# A Nanobody Against a Bacterial Monooxygenase

A phenylalanine on a helix stands out at this site on the antibiotic biosynthesis monooxygenase from Sphingobacterium: both CDR1 and CDR3 of the starting nanobody rest against it. All structures here are computed rather than measured, as is every verdict on whether a mutation strengthens, weakens or maintains binding.

Target sequence: MVLEVVKLTVKEGQQENFERDYKIAAQYISASKGYIRHSIHKSLEKSNEYIQFVEWENLEDHTVTFFESELFQEWAKLLHHYYDPMPTVEHYDTANILG

Starting nanobody: EVKLVESGGGLVQPGGSLRLSCAASGFTSDYYLDGWYRQTPGKQRDLVADIDDGGSTNYGDSVKGRFTISRDNTKNTVYLQMNSLKPEDTAVYYCARGPYFRPNVPDHWGQGTQVTVSS

Predicted starting complex, target first:
């Protein structure tokens, strides 16, 4: 299992529109093969920033299967125009080093 | 089916210019991070420049100010304008494409085009 971590910077003044469209777009990522769950949280310090977490069965479920899918096309069509800059994405092992 | 095809490499004198082109075909997404990498014998491929689907660019320190990456989405083509070329720029240049996000992890590569800057 893999944890995708994304910091999103949304264009100023677009936060309400982004959140509305994100709720619509969520259906596309949640239908993707290997998707387990996700969440998105608004920053307390910076009103136009969010952090998104997605759990996948395998790394390639995100970076290949979802990315190359028509589901991703619908997701990006709704969401990518809100971002400036485009996000940095990192992937982590879900294993807790504290055991 | 998916292909990246480089062109525009060649032999040039120091201080000269070249424009590399990378034509993309067979891809199903519109949301890629495109880049140019270069490799000299015995070394790993180094990032030269990349451009995300929003148009934001990043450059290696040794080429900043001399090279410019750009993209024409209507032609599905990525360009590298190389000015003020130096012998140290001699390498095989590769076009690469991966998911839209950073850090760039390309999953498709072109065949490479040789750039030689004569000393």

Numbering runs sequentially along each chain, with no antibody scheme. That phenylalanine is the target's F67, met by binder residues Y32, P99 and Y100. The binder's Y31 lies on the neighbouring helical surface, its D52 and D53 touch the target's loop residue M86, and its F101 reaches target H62 and V89. Each variant is made from the best design so far and compared with it, and all mutations are in the binder.

## The loops around the target's F67

Problem: What does D53S+G98A, spanning CDR2 and CDR3, do?

Solution: Predicted affinity falls. D53 rested on target M86 and G98 only grazed target F67, but the variant cannot be placed reliably. A shorter serine may lose contact, or alanine may constrain CDR3; the effects are not separated.

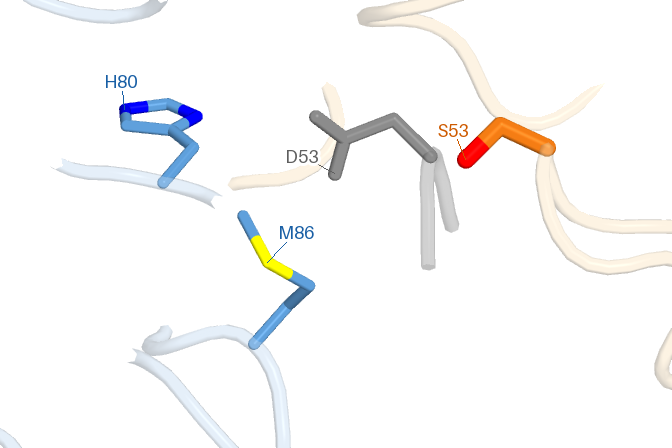
D53S near target H80 and M86, with the old side chain gray, the new one orange and target residues blue. In every panel, a dashed line is a polar contact in that particular model; the discussion ignores those that don't recur across predictions.

Problem: How does Y31L+Y32M, replacing both CDR1 tyrosines, fare?

Solution: It is a far poorer predicted binder. Y31 covered target F72, Q73, A76 and H80, while Y32 met target F67. No dependable pose emerges, suggesting that aliphatic chains cannot stand in for this pair of broad rings.

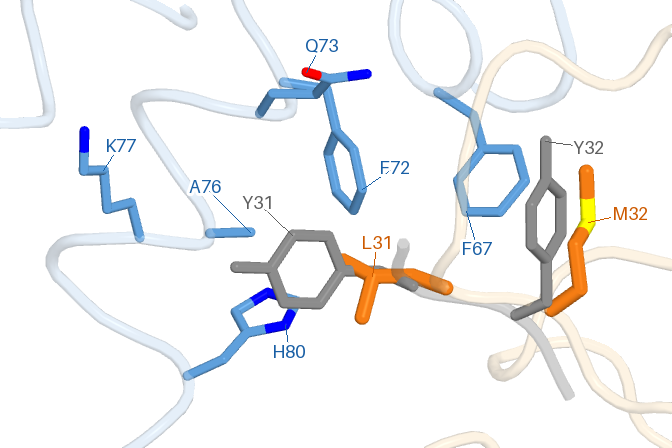
Y31L+Y32M beside target F67, F72, Q73, A76 and H80.

Problem: What follows from G98W+P99V in CDR3?

Solution: Computed binding goes down sharply. Both original residues lay by target F67, and the new arrangement is uncertain. Tryptophan may crowd the space around glycine, while valine gives up proline's backbone constraint.

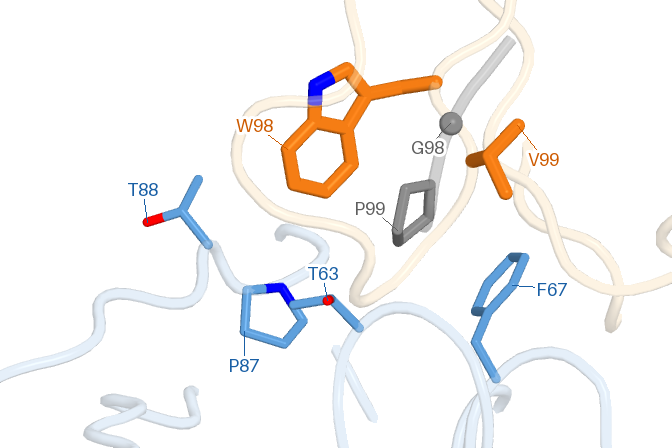
G98W+P99V with target T63, F67, P87 and T88.

Problem: What does Y32M do alone?

Solution: The variant is less likely to bind, by the model. Its pose is unresolved, but flexible methionine probably fits target F67 less well than a ring does. The larger drop with Y31L added implies that Y31 matters too. The start remains the best design so far.

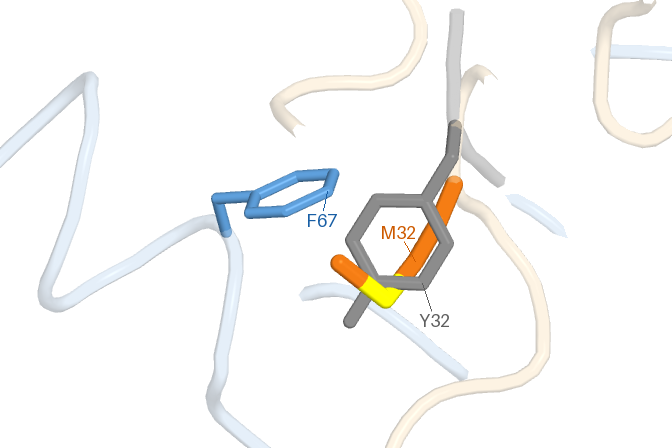
Y32M next to target F67.

## CDR3 and the target's helices

Problem: How does R102L+D107N, removing two CDR3 charges, compare?

Solution: Predicted affinity rises, and both mutations are kept. R102 shared a backbone hydrogen bond with target V89; L102 instead nestles against target T63 and the strand residue H91. D107 sat near the target's similarly negative E68, whereas N107 hydrogen-bonds to the backbone of target T63. Better packing and less repulsion are both plausible causes. Elsewhere, binder Y32 gains packing and a hydrogen bond with target E68, while binder D52 and D53 leave target M86 and binder Y100 leaves target F67.

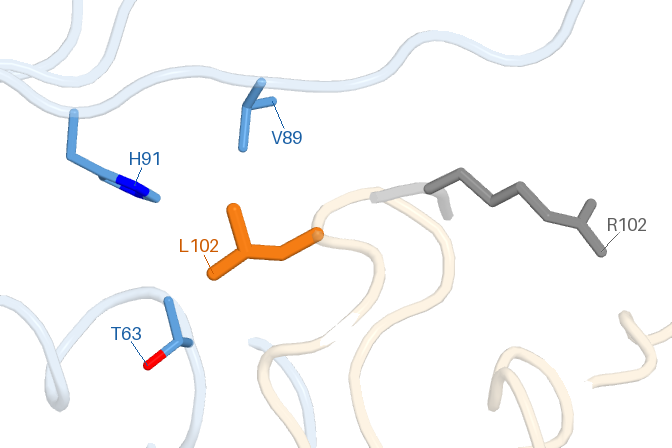
R102L with target T63, V89 and H91, the old binder laid onto the new pose.

Problem: What is the effect of G98I+Y100Q in CDR3?

Solution: This is expected to be a much weaker binder. Y100 hydrogen-bonded to target H80 and lay against it, M86 and P87. The model finds no convincing placement. Glutamine may lack the surface to span that patch, or isoleucine may not fit where glycine skimmed target F67.

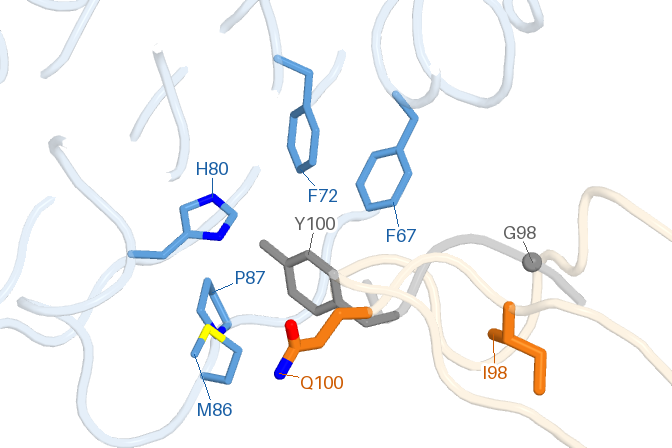
G98I+Y100Q among target F67, F72, H80, M86 and P87.

Problem: What happens with T28Y+P99V, in CDR1 and CDR3?

Solution: Predicted affinity falls steeply. T28 hydrogen-bonded to target Q73 through its backbone, and P99 pressed on target T63 and F67. The new contacts are uncertain. Tyrosine could in principle keep a backbone bond, which casts suspicion on P99V without isolating it.

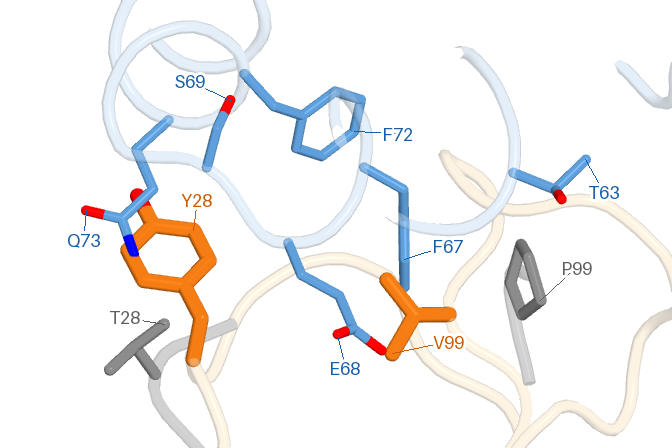
T28Y+P99V laid onto the earlier design's pose, near target T63, F67, E68 and Q73.

Problem: How does P99L fare by itself?

Solution: It is far less likely to bind, by the model. Proline's fit against target T63 and F67 gives way to no clear pose. Since leucine is also hydrophobic, proline's compact shape or its hold on the loop is probably what counts.

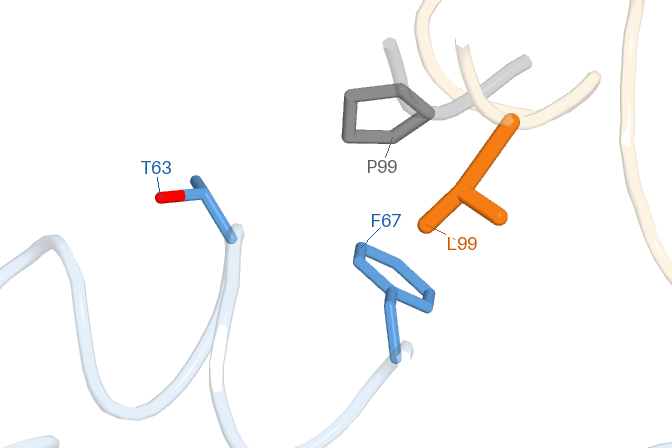
P99L beside target T63 and F67.

## CDR2 and the target's M86 loop

Problem: What does D53F+N104G, in CDR2 and CDR3, bring?

Solution: Computed binding goes up, and the pair is carried forward. D53 had no lasting contact, whereas F53 lies on target M86, and aromatic rings generally pair well with methionine. Binder Y31 also gains contact with target Q73, and binder F101 trades target T88 for F72. Position 104 holds no stable contact either way, though glycine could contribute by reshaping the loop.

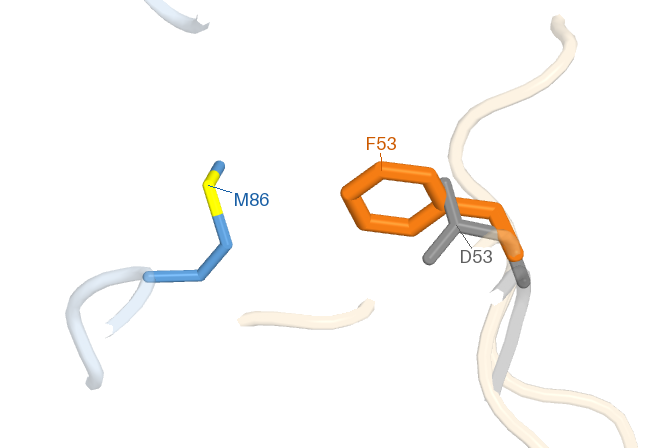
D53F at target M86.

Problem: Where does F53D+F101W rank?

Solution: It is a much poorer predicted binder. Aspartate lets go of target M86. W101 keeps phenylalanine's contacts with target H62, F67 and V89, including a backbone hydrogen bond to V89, but misses F72. Binder Y31 and P103 lose target Q73 and T88, respectively. Either mutation could contribute to the drop.

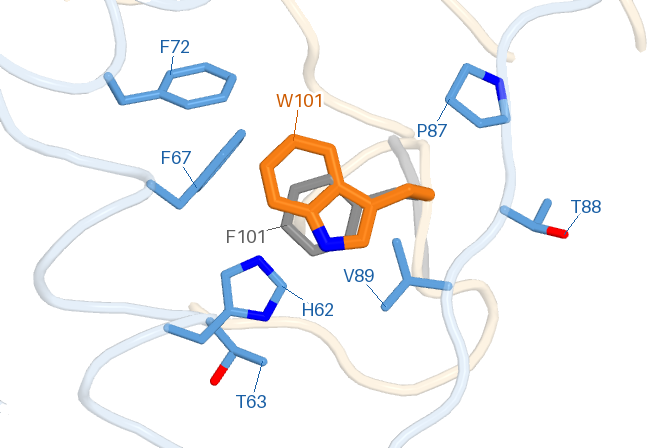
F101W among target H62, F67, F72 and V89.

## Around the target's E68 and Q73

Problem: What does H108Y, at the end of CDR3, do?

Solution: It is expected to be a stronger binder and becomes the best design so far. Histidine and tyrosine both touch and hydrogen-bond to target E68. Binder S29 exchanges its hydrogen bond to target Q73 for contact with F67, and binder N107 loses a hydrogen bond to target E68. These contacts do not clearly explain the gain.

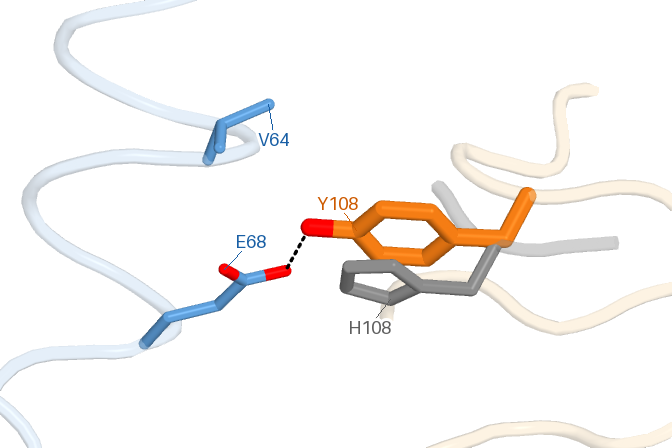
H108Y with target V64 and E68.

Problem: How does S29N+D30N in CDR1 compare?

Solution: Predicted affinity is essentially unchanged, and the pair is not kept. N29 stays against target F67 and adds a hydrogen bond to its backbone. Position 30 loses a marginal touch on target Q73, and binder F101 loses target F72. The gains and losses may simply cancel.

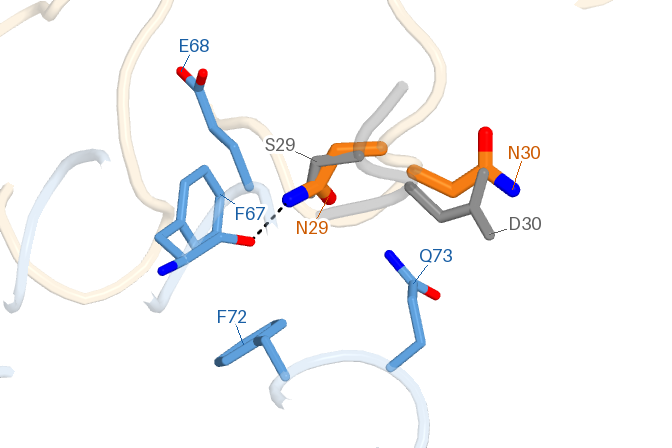
S29N+D30N near target F67, E68, F72 and Q73.

## The middle of CDR3 and the flanking loops

Problem: What comes of enlarging a CDR3 ring with Y100W?

Solution: Computed binding goes down. Tryptophan keeps contact with target H80 and M86, adds F67 and F72, and hydrogen-bonds to the backbone of target P87. However, tyrosine's hydrogen bond to target H80 disappears. Binder Y31, P99 and F101 also lose target Q73, T63 and F72, respectively, although F101 picks up T63. The larger ring may make its contacts at its neighbours' expense.

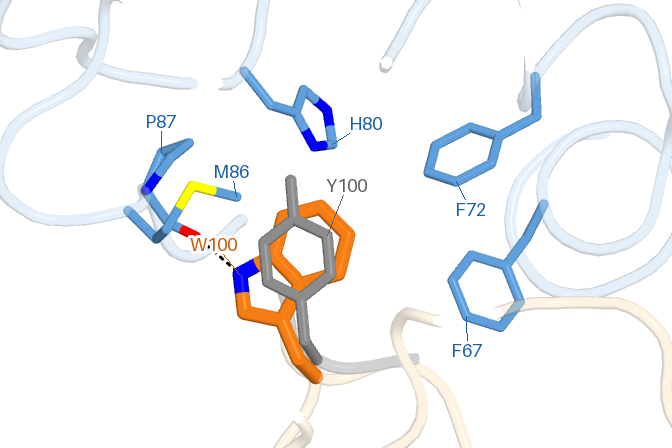
Y100W among target F67, F72, H80, M86 and P87.

Problem: What results from F53R+P99V?

Solution: The variant is much less likely to bind, by the model. It replaces both the ring on target M86 and the proline on target T63 and F67, and has no trustworthy pose. This fits the earlier proline replacements, though a charge beside methionine may add to the cost.

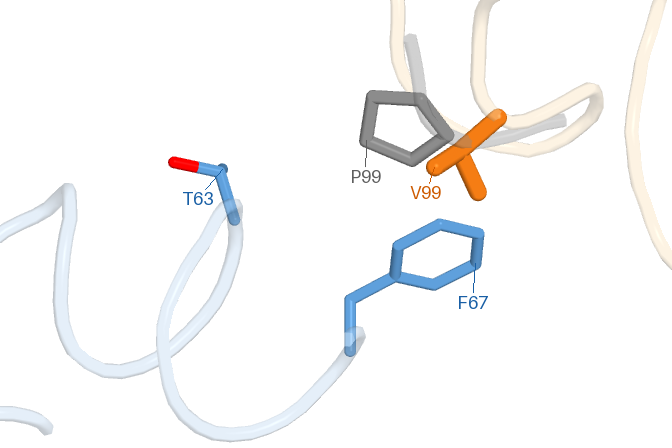
P99V next to target T63 and F67.

Problem: How do the aromatic swaps Y31F+F101W fare?

Solution: Predicted affinity falls a long way. F31 retains tyrosine's partners on the target, and W101 retains phenylalanine's while adding target T88. Binder Y32 stops packing against target E68, but the contacts hardly explain so large a drop. Both variants carrying F101W fare badly, hinting that tryptophan is too bulky, although a role for Y31's hydroxyl remains possible.

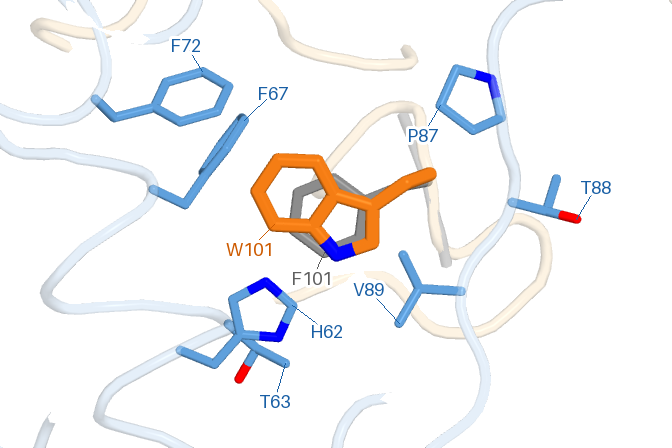
F101W with target H62, F67, F72, T88 and V89.

Problem: What is the outcome of F53A+L102H?

Solution: It is a poorer predicted binder. Alanine no longer reaches target M86, while histidine keeps leucine's contacts with target T63 and H91, and binder F101 gains target T63. The missing ring is a plausible cause, but histidine's polarity could also matter.

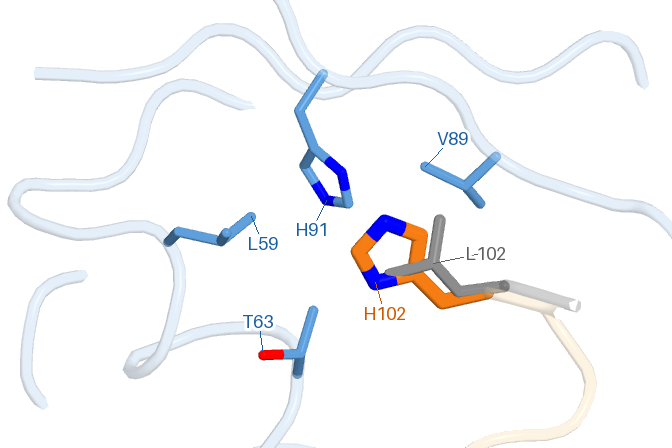
L102H near target L59, T63, V89 and H91.

Problem: What do the polar side chains of P99H+F101N do?

Solution: Computed binding goes down heavily. Together, P99 and F101 covered target H62, T63, F67, F72 and V89. Their replacements cannot be located with confidence, and probably suit this largely nonpolar surface poorly or alter the loop's shape.

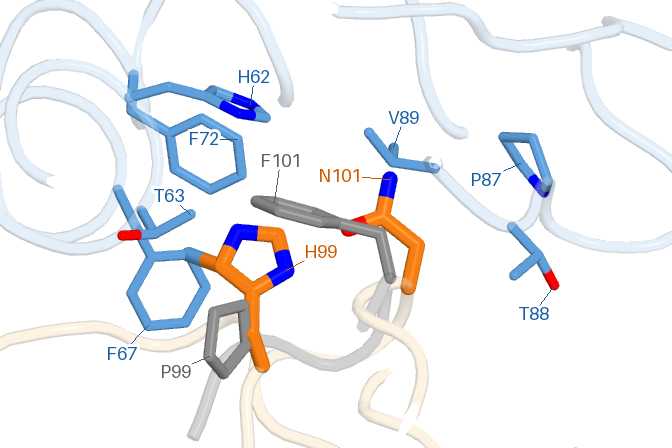
P99H+F101N among target H62, T63, F67, F72 and V89.

Problem: How does F101L alone compare?

Solution: It is expected to be a far weaker binder. F101 bridged target H62, F67, F72 and V89, and leucine yields no reliable complex. Hydrophobicity alone seems insufficient: a flat ring probably fits these aromatic neighbours better and may position the backbone for its hydrogen bond to target V89.

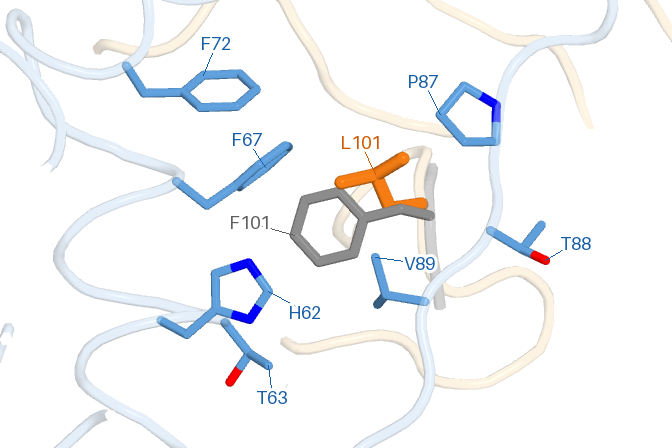
F101L with target H62, F67, F72 and V89.

## The whole interface

The best design overall carries D53F+R102L+N104G+D107N+H108Y. It is a far better predicted binder than the start, and its interface is modelled with confidence.

Final sequence: EVKLVESGGGLVQPGGSLRLSCAASGFTSDYYLDGWYRQTPGKQRDLVADIDFGGSTNYGDSVKGRFTISRDNTKNTVYLQMNSLKPEDTAVYYCARGPYFLPGVPNYWGQGTQVTVSS

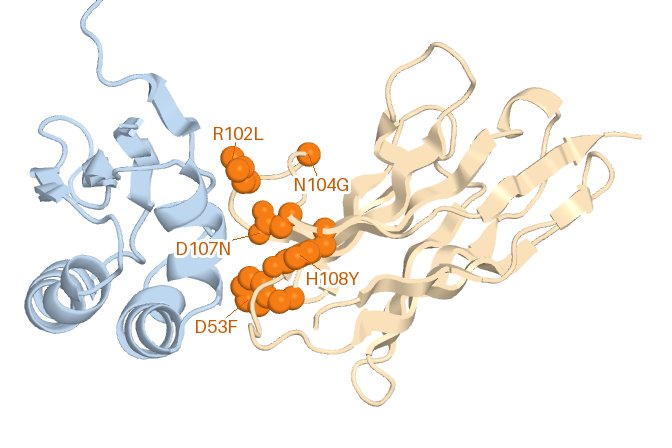
The final complex, with the target pale blue, the binder pale orange and side chains that differ from the start as orange spheres.

The predictions favor rings gathered around the target's F67. In CDR1, Y31 spreads from that residue across target F72, Q73, A76 and H80, and Y32 links it to target E68. In CDR3, the preferences are proline at 99, tyrosine at 100 to hydrogen-bond with target H80, and phenylalanine at 101, its backbone paired with target V89.

Around this core, they favor tyrosine at binder position 108 against target E68. On evidence from paired mutations only, they also favor phenylalanine at 53 on target M86, leucine at 102 against target T63 and H91, and neutral asparagine at 107.

The predictions argue against replacing the binder's P99, trading its core aromatics for aliphatic or polar chains, or enlarging Y100 to tryptophan. Less certainly, they discourage tryptophan at 101, anything larger than glycine at 98, and a negative charge near the target's E68.